The target is a DNA-binding protein from Pseudomonadota.

Target sequence: MQATEHSAETRRAVPEPQQFPPLESVTRPTVDTAAAAYYLNRKPQTCRAWACLENGPLRPIRISGRLAWPVSELRRVLGVA

Starting binder sequence: MSYIYELKKYLKDIKEDYDPPIDTEEFVSSLYEKYLSILEKVKSEEELEKFLILIEEKFEKIYEKKKKKLKKG

Computed backbone of the complex, before any changes:
Amino acid sequence: MQATEHSAETRRAVPEPQQFPPLESVTRPTVDTAAAAYYLNRKPQTCRAWACLENGPLRPIRISGRLAWPVSELRRVLGVA
Amino acid sequence: MSYIYELKKYLKDIKEDYDPPIDTEEFVSSLYEKYLSILEKVKSEEELEKFLILIEEKFEKIYEKKKKKLKKG
């Protein structure tokens, strides 16, 4: 066990940019929570809390138990259509 | 205790919204008394929202720790 290797094991990786396509290029009607959080610049946990409490700026739907975030609502909230 | 329903709903949403789905029952059974005690101190929906977010973050930390141990063992 090397004390100097703690930073290597706990090293915080820089998140990879562009894991999600530009919102304007998305053709499907909904996206998952990870994508919605990315587009809104929020934590996924925040989006899930909004879904649970029905208190957020938009409402998702549930498809087979998973949250689906309508792209039209994301565009509306973001002011891009 | 008025927010216990919302906590249960949130834990179900977490379980079903992750891909792959994760088992929140292990988390609940190990930390239930602590979270119920904290939940009783929550007085508004704004506080509840923050509480739910913190619970999920704590769950993720425990879950990632278990994944690391399984990988090593």

However plausible, the structures and binding effects described here are computed predictions, not measurements.

The swap E6D, in the binder's first helix, is expected to reduce affinity sharply. Glu6 rests against the target's Leu53, whereas Asp6 keeps no steady contact. The charge is unchanged, so the likely cost is the reach lost with one methylene group. The starting sequence remains the working design.

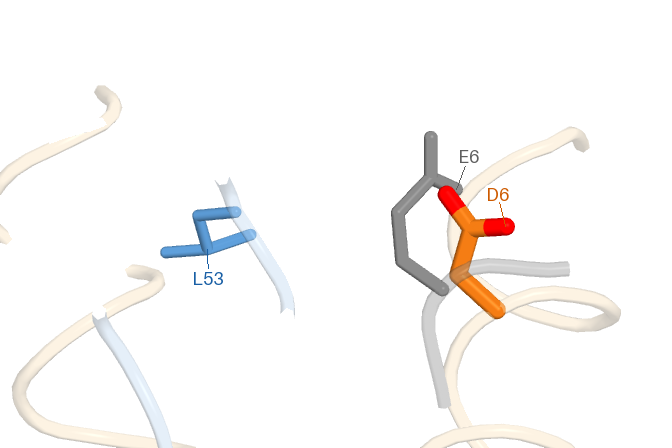
E6D beside target Leu53, with the old side chain in gray, the new one in orange and the target in blue. Dashes in these pictures mark polar contacts in a single prediction; a bond that most other predictions lack is treated as absent in the text.

Pairing E45Y with I53K in the third helix is predicted to diminish binding greatly. Binder position 45 only grazes the target with either side chain. At position 53, isoleucine packing against target Gln45 gives way to lysine against Thr46. Farther off, binder Asp17 loses its hold on target Leu67, suggesting a wider disturbance that cannot be assigned to either swap alone.

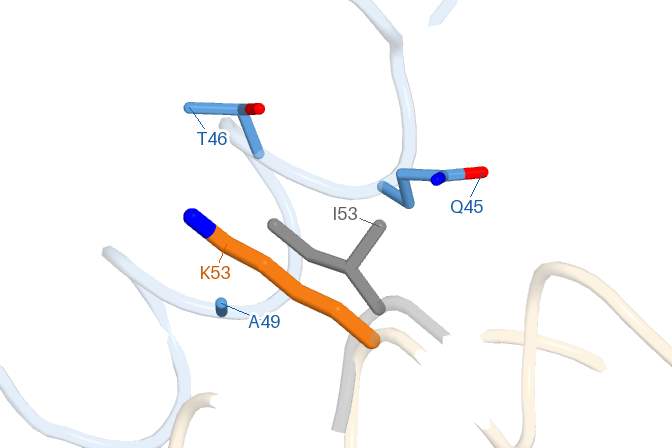
I53K with target Gln45, Thr46 and Ala49.

A variant with I53N and E56T, both in the third helix, is expected to reduce affinity substantially. Binder Asn53 hardly reaches target Gln45. Thr56 still lies against that glutamine but, being neutral, cannot replace the salt bridge from Glu56 to target Arg48. Either loss may contribute.

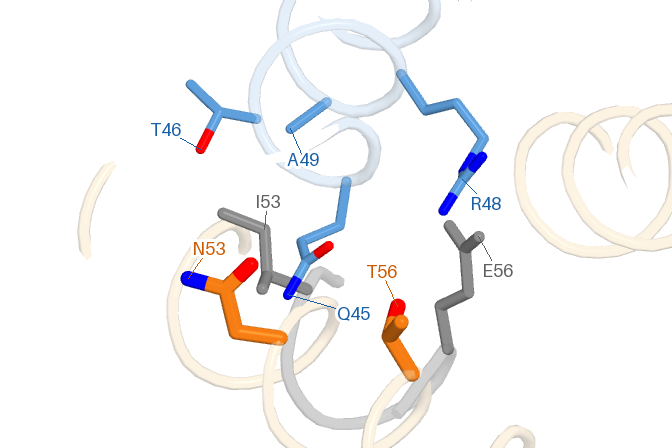
I53N and E56T near target Gln45, Thr46, Arg48 and Ala49.

On its own, E56Y is predicted to diminish binding severely. It replaces the carboxylate paired with target Arg48 by a bulky, neutral ring. No reliable bound arrangement emerges, so lost charge pairing and crowding are only possible explanations.

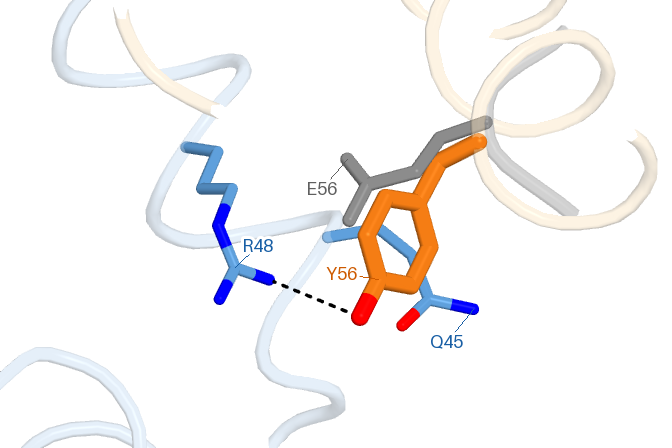
E56Y beside target Gln45 and Arg48.

Together, Y10Q in the first helix and E60S in the third are expected to reduce affinity greatly. In the working design, binder Tyr10 lies across target Arg48, Ala49 and Cys52, and binder Glu60 hydrogen-bonds to target Gln45. Glutamine lacks the ring's broad face and serine lacks glutamate's reach, but the variant's placement is too uncertain to show which matters.

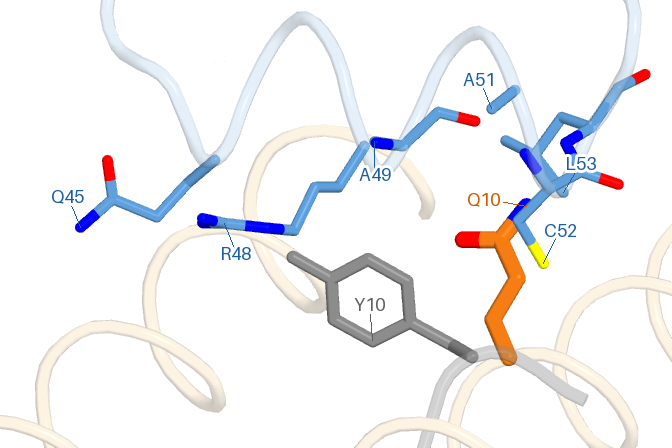
Y10Q, overlaid on the working design's pose, near target Arg48, Ala49 and Cys52.

The combination of E56D and E64N in the third helix is expected to enhance affinity. Binder Asp56 keeps the salt bridge to target Arg48 and the packing against Gln45, though it no longer packs against the arginine. Binder Tyr10 also gains a hydrogen bond to the backbone of target Gln45. A shorter acid may let the surfaces settle together better, although position 64, which has no steady target contact, could contribute indirectly. Both swaps enter the working design.

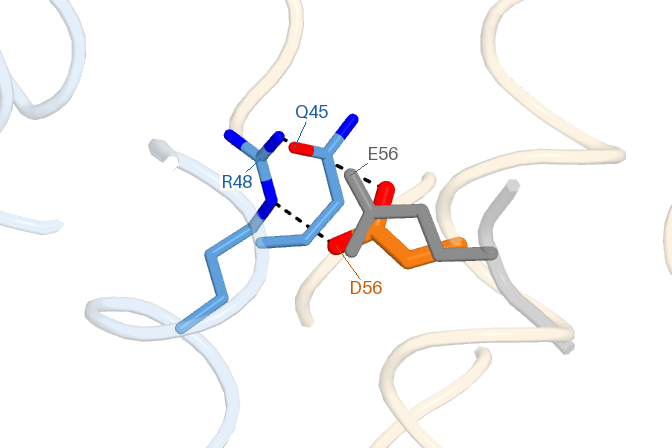
E56D with target Gln45 and Arg48.

Combining Y10Q with D56Q is predicted to diminish binding sharply. Target Arg48 is deprived of both the ring that covers it and an acid that pairs with it. These are plausible causes, but the complex is too poorly defined to reveal what the glutamines do instead.

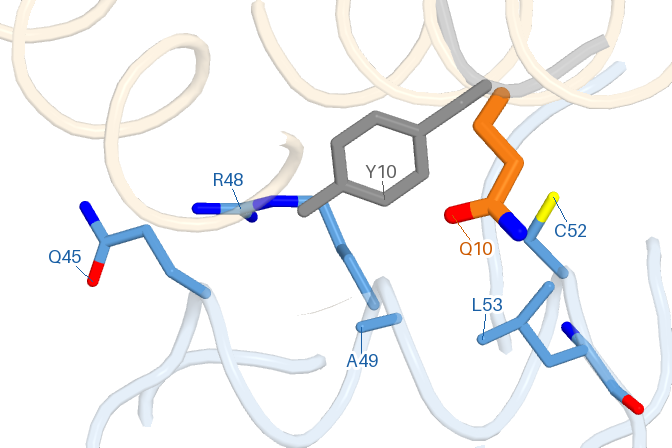
Y10Q, superimposed on the working design's pose, beside target Gln45, Arg48, Ala49 and Cys52.

At the end of the first helix, D17T is expected to reduce affinity. Binder Asp17 forms a salt bridge with target Arg48, hydrogen-bonds to Thr33 and the Leu67 backbone, and packs against Arg48 and Leu67. Threonine merely brushes target Arg48 and Arg66. Its hydroxyl appears to be a poor substitute for a carboxylate that serves several partners at once.

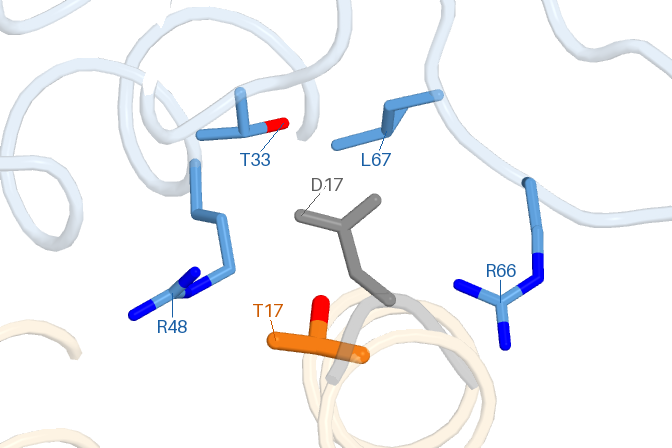
D17T among target Thr33, Arg48, Arg66 and Leu67.

The third-helix swap L48I is predicted to diminish binding. Both the old and new side chains sit against target Leu53, so the contacts do not explain the result. Isoleucine branches closer to the backbone and may simply fit less well.

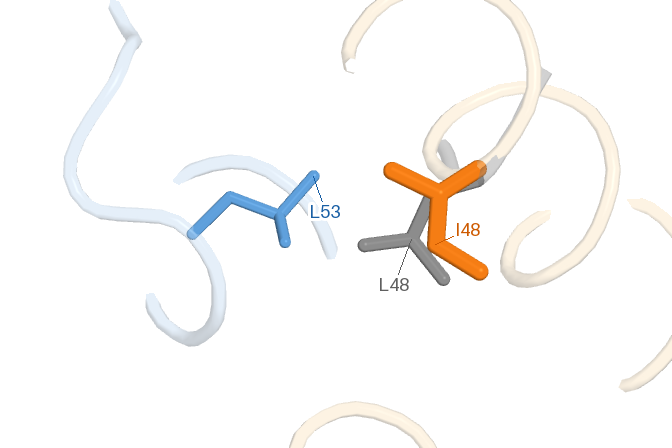
L48I beside target Leu53.

Introducing K9Y and D56W is expected to reduce affinity severely. Binder Lys9, in the first helix, pairs with target Glu54, leans on Cys52 and hydrogen-bonds to that cysteine's backbone. Binder Asp56 pairs with target Arg48. Large neutral rings can supply neither salt bridge, which may be why the variant has no dependable modelled position on the target.

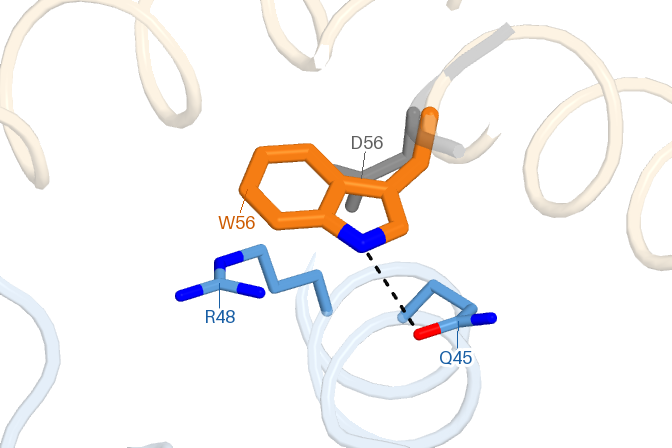
D56W near target Gln45 and Arg48.

A variant carrying E49K and I53L in the third helix is predicted to diminish binding. In the working design, Glu49 packs against target Leu53 and hydrogen-bonds to Asn55, while binder Ile53 spans target Gln45, Thr46 and Ala49. The new lysine makes only glancing contacts, and the new leucine retains just Gln45. Binder Asp17 also loses target Leu67, so the cost may be spread across the interface.

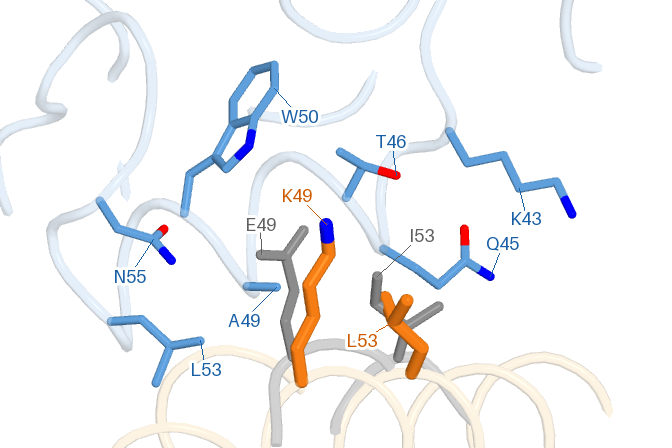
E49K and I53L with target Gln45, Thr46, Ala49, Leu53 and Asn55.

The single swap D56H is expected to reduce affinity greatly. Histidine's contacts cannot be assigned with confidence, but it has no negative charge to offer target Arg48. Every variant so far without an acid at binder position 56 fares badly, which suggests that this salt bridge matters.

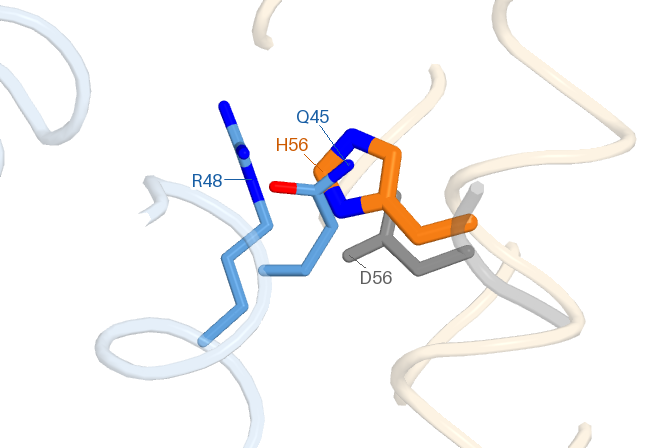
D56H beside target Gln45 and Arg48.

With E49A and I53S, the prediction is diminished binding. The binder's new alanine cannot hydrogen-bond to target Asn55 through its side chain and only skims Leu53. Its serine scarcely meets target Gln45, giving up the patch that isoleucine covers. The smaller side chains probably leave this region underpacked.

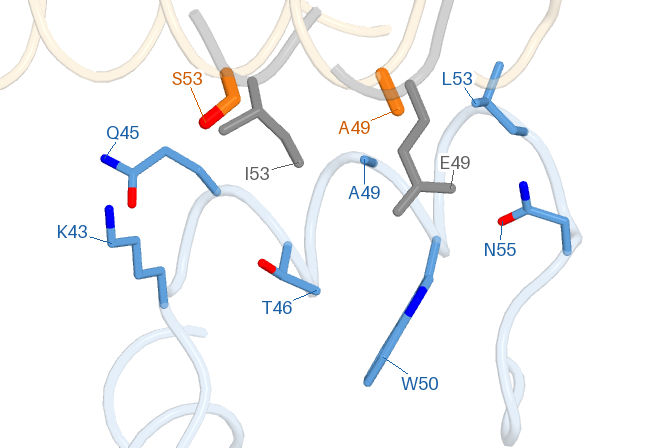
E49A and I53S near target Gln45, Thr46, Ala49, Leu53 and Asn55.

Making D17N along with D19Y, in the loop after the first helix, is expected to reduce affinity markedly. The network around binder Asp17 gives way to a backbone hydrogen bond with target Arg66. Binder Tyr19 hydrogen-bonds to target Arg48, but the salt bridge from Asp19 to target Arg66 is gone, as is the hydrogen bond from binder Tyr18 to target Arg48. This arginine-rich surface seems to prefer acidic partners.

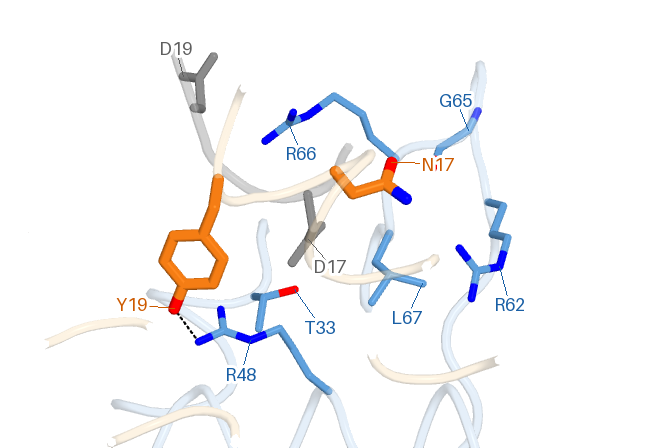
D17N and D19Y among target Thr33, Arg48, Arg66 and Leu67.

The pair D17E and L54K is predicted to diminish binding. Binder Glu17 reproduces the aspartate's contacts, and position 54, in the third helix, has no steady contact before or after. However, binder Asp19 loses its packing and salt bridge with target Arg66. The longer acid may displace the neighboring loop, though an effect of Lys54 cannot be excluded.

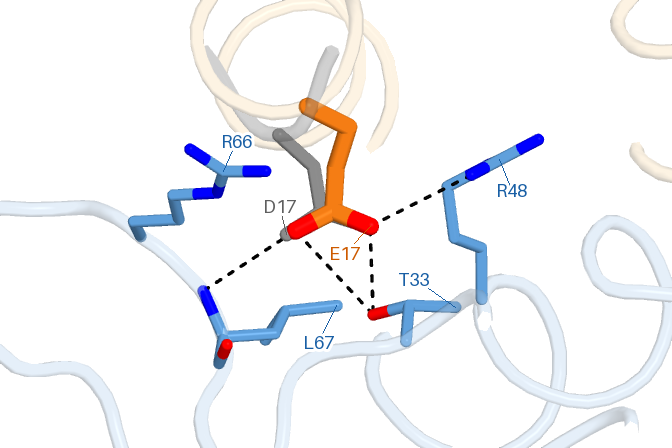
D17E with target Thr33, Arg48, Arg66 and Leu67.

In the first helix, Y10F is predicted to boost binding. Binder Phe10 keeps the ring against target Arg48, Ala49 and Cys52 while giving up the hydrogen bond to the Gln45 backbone. The ring therefore appears to be the useful part. A hydroxyl must shed water to enter an interface, and its hydrogen bond here may not repay that cost. Phe10 joins the working design.

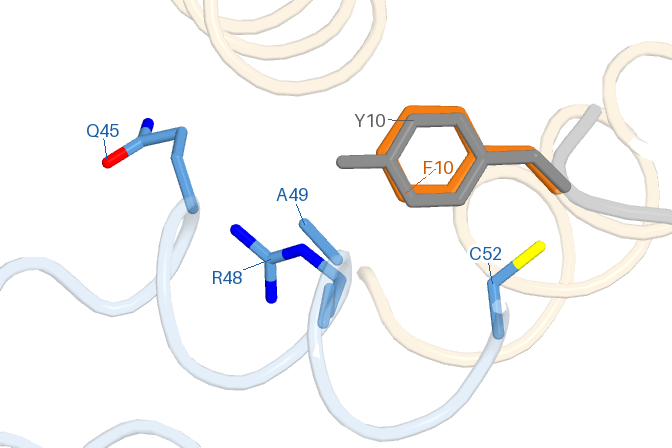
Y10F beside target Gln45, Arg48, Ala49 and Cys52.

Swapping in E16K and L48D is expected to reduce affinity steeply. Binder Glu16, in the first helix, rests on target Gly65, and binder Leu48 meets target Leu53. The swaps would bring a positive charge near the target's arginines and a carboxylate against its leucine. Both seem unfavorable, although the variant cannot be placed reliably enough to tell.

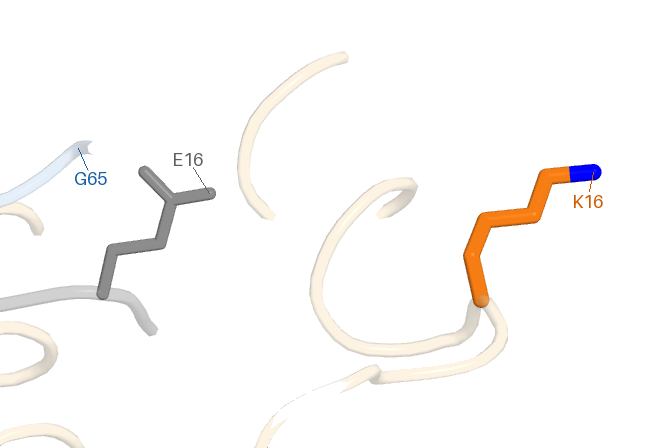
E16K, overlaid on the working design's pose, near target Gly65.

A variant with E6Y in the first helix and I38E in the second is expected to enhance affinity. In the working design, Glu6 now only grazes target Cys52 and Leu53, whereas Tyr6 packs against both. An aromatic ring plausibly suits this nonpolar patch, consistent with the poor showing of the short aspartate. Binder position 38 makes no steady contact in either form, but its contribution is not tested separately. Both swaps are carried forward.

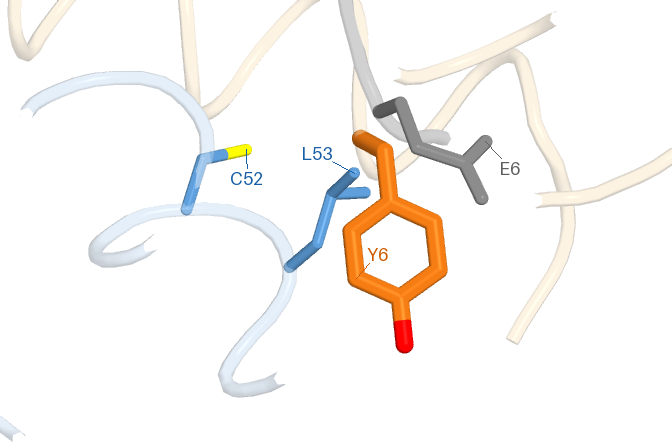
E6Y with target Cys52 and Leu53.

Adding K43E, in the loop before the third helix, together with E49H is predicted to leave binding essentially unchanged. Binder position 43 has no lasting target contact either way. His49 gives up the hydrogen bond to target Asn55, keeps Leu53 and adds packing against target Ala49 and Trp50. The gains and losses may cancel, and neither swap is kept.

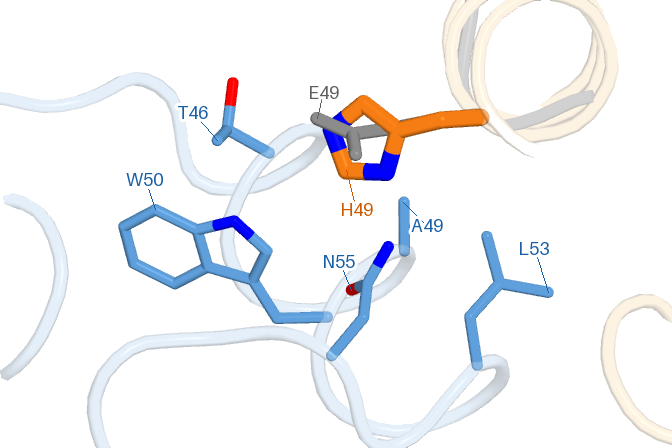
E49H near target Ala49, Trp50, Leu53 and Asn55.

The best design overall carries E6Y, Y10F, I38E, E56D and E64N, which together are expected to enhance affinity greatly over the start. Its interface is modelled with confidence.

Final binder sequence: MSYIYYLKKFLKDIKEDYDPPIDTEEFVSSLYEKYLSELEKVKSEEELEKFLILIDEKFEKIYNKKKKKLKKG

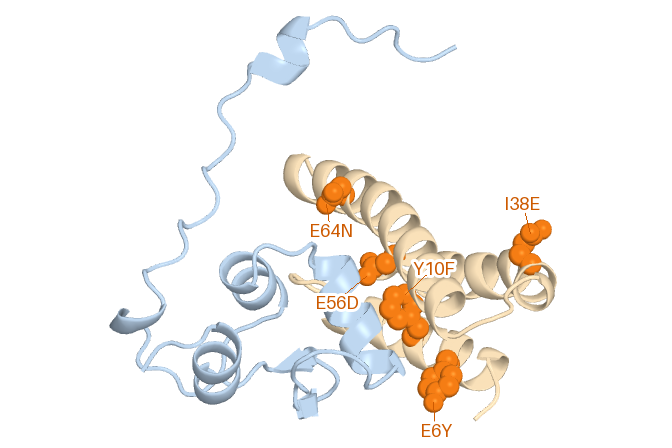
The final complex, with the target in pale blue, the binder in pale orange and side chains that differ from the start as orange spheres.

The predictions favor a binder that meets this target's arginines with acids. Binder Asp17 and Asp56 engage target Arg48, while Asp13 and Asp19 pair with target Arg62 and Arg66, respectively. Aspartate appears preferable to glutamate at positions 17 and 56, though each comparison includes a second swap. Binder Lys9 supplies the opposite charge for target Glu54, and binder Tyr18 and Glu60 hydrogen-bond to target Arg48 and Gln45, respectively.

They also favor close packing along the target helix from Gln45 to Leu53. On the binder, that means phenylalanine at position 10, an aromatic side chain such as tyrosine at 6, leucines at 48 and 52, and isoleucine at 53, with glutamate or apparently histidine acceptable at 49. The changes to avoid, by these predictions, are removing the acid at 17 or 56, shortening the side chain at 6 and altering the branching at 48. Paired swaps also argue, less directly, against losing the charges at 9 and 19 or putting small polar or charged side chains in place of the packing residues at 10, 48 and 53.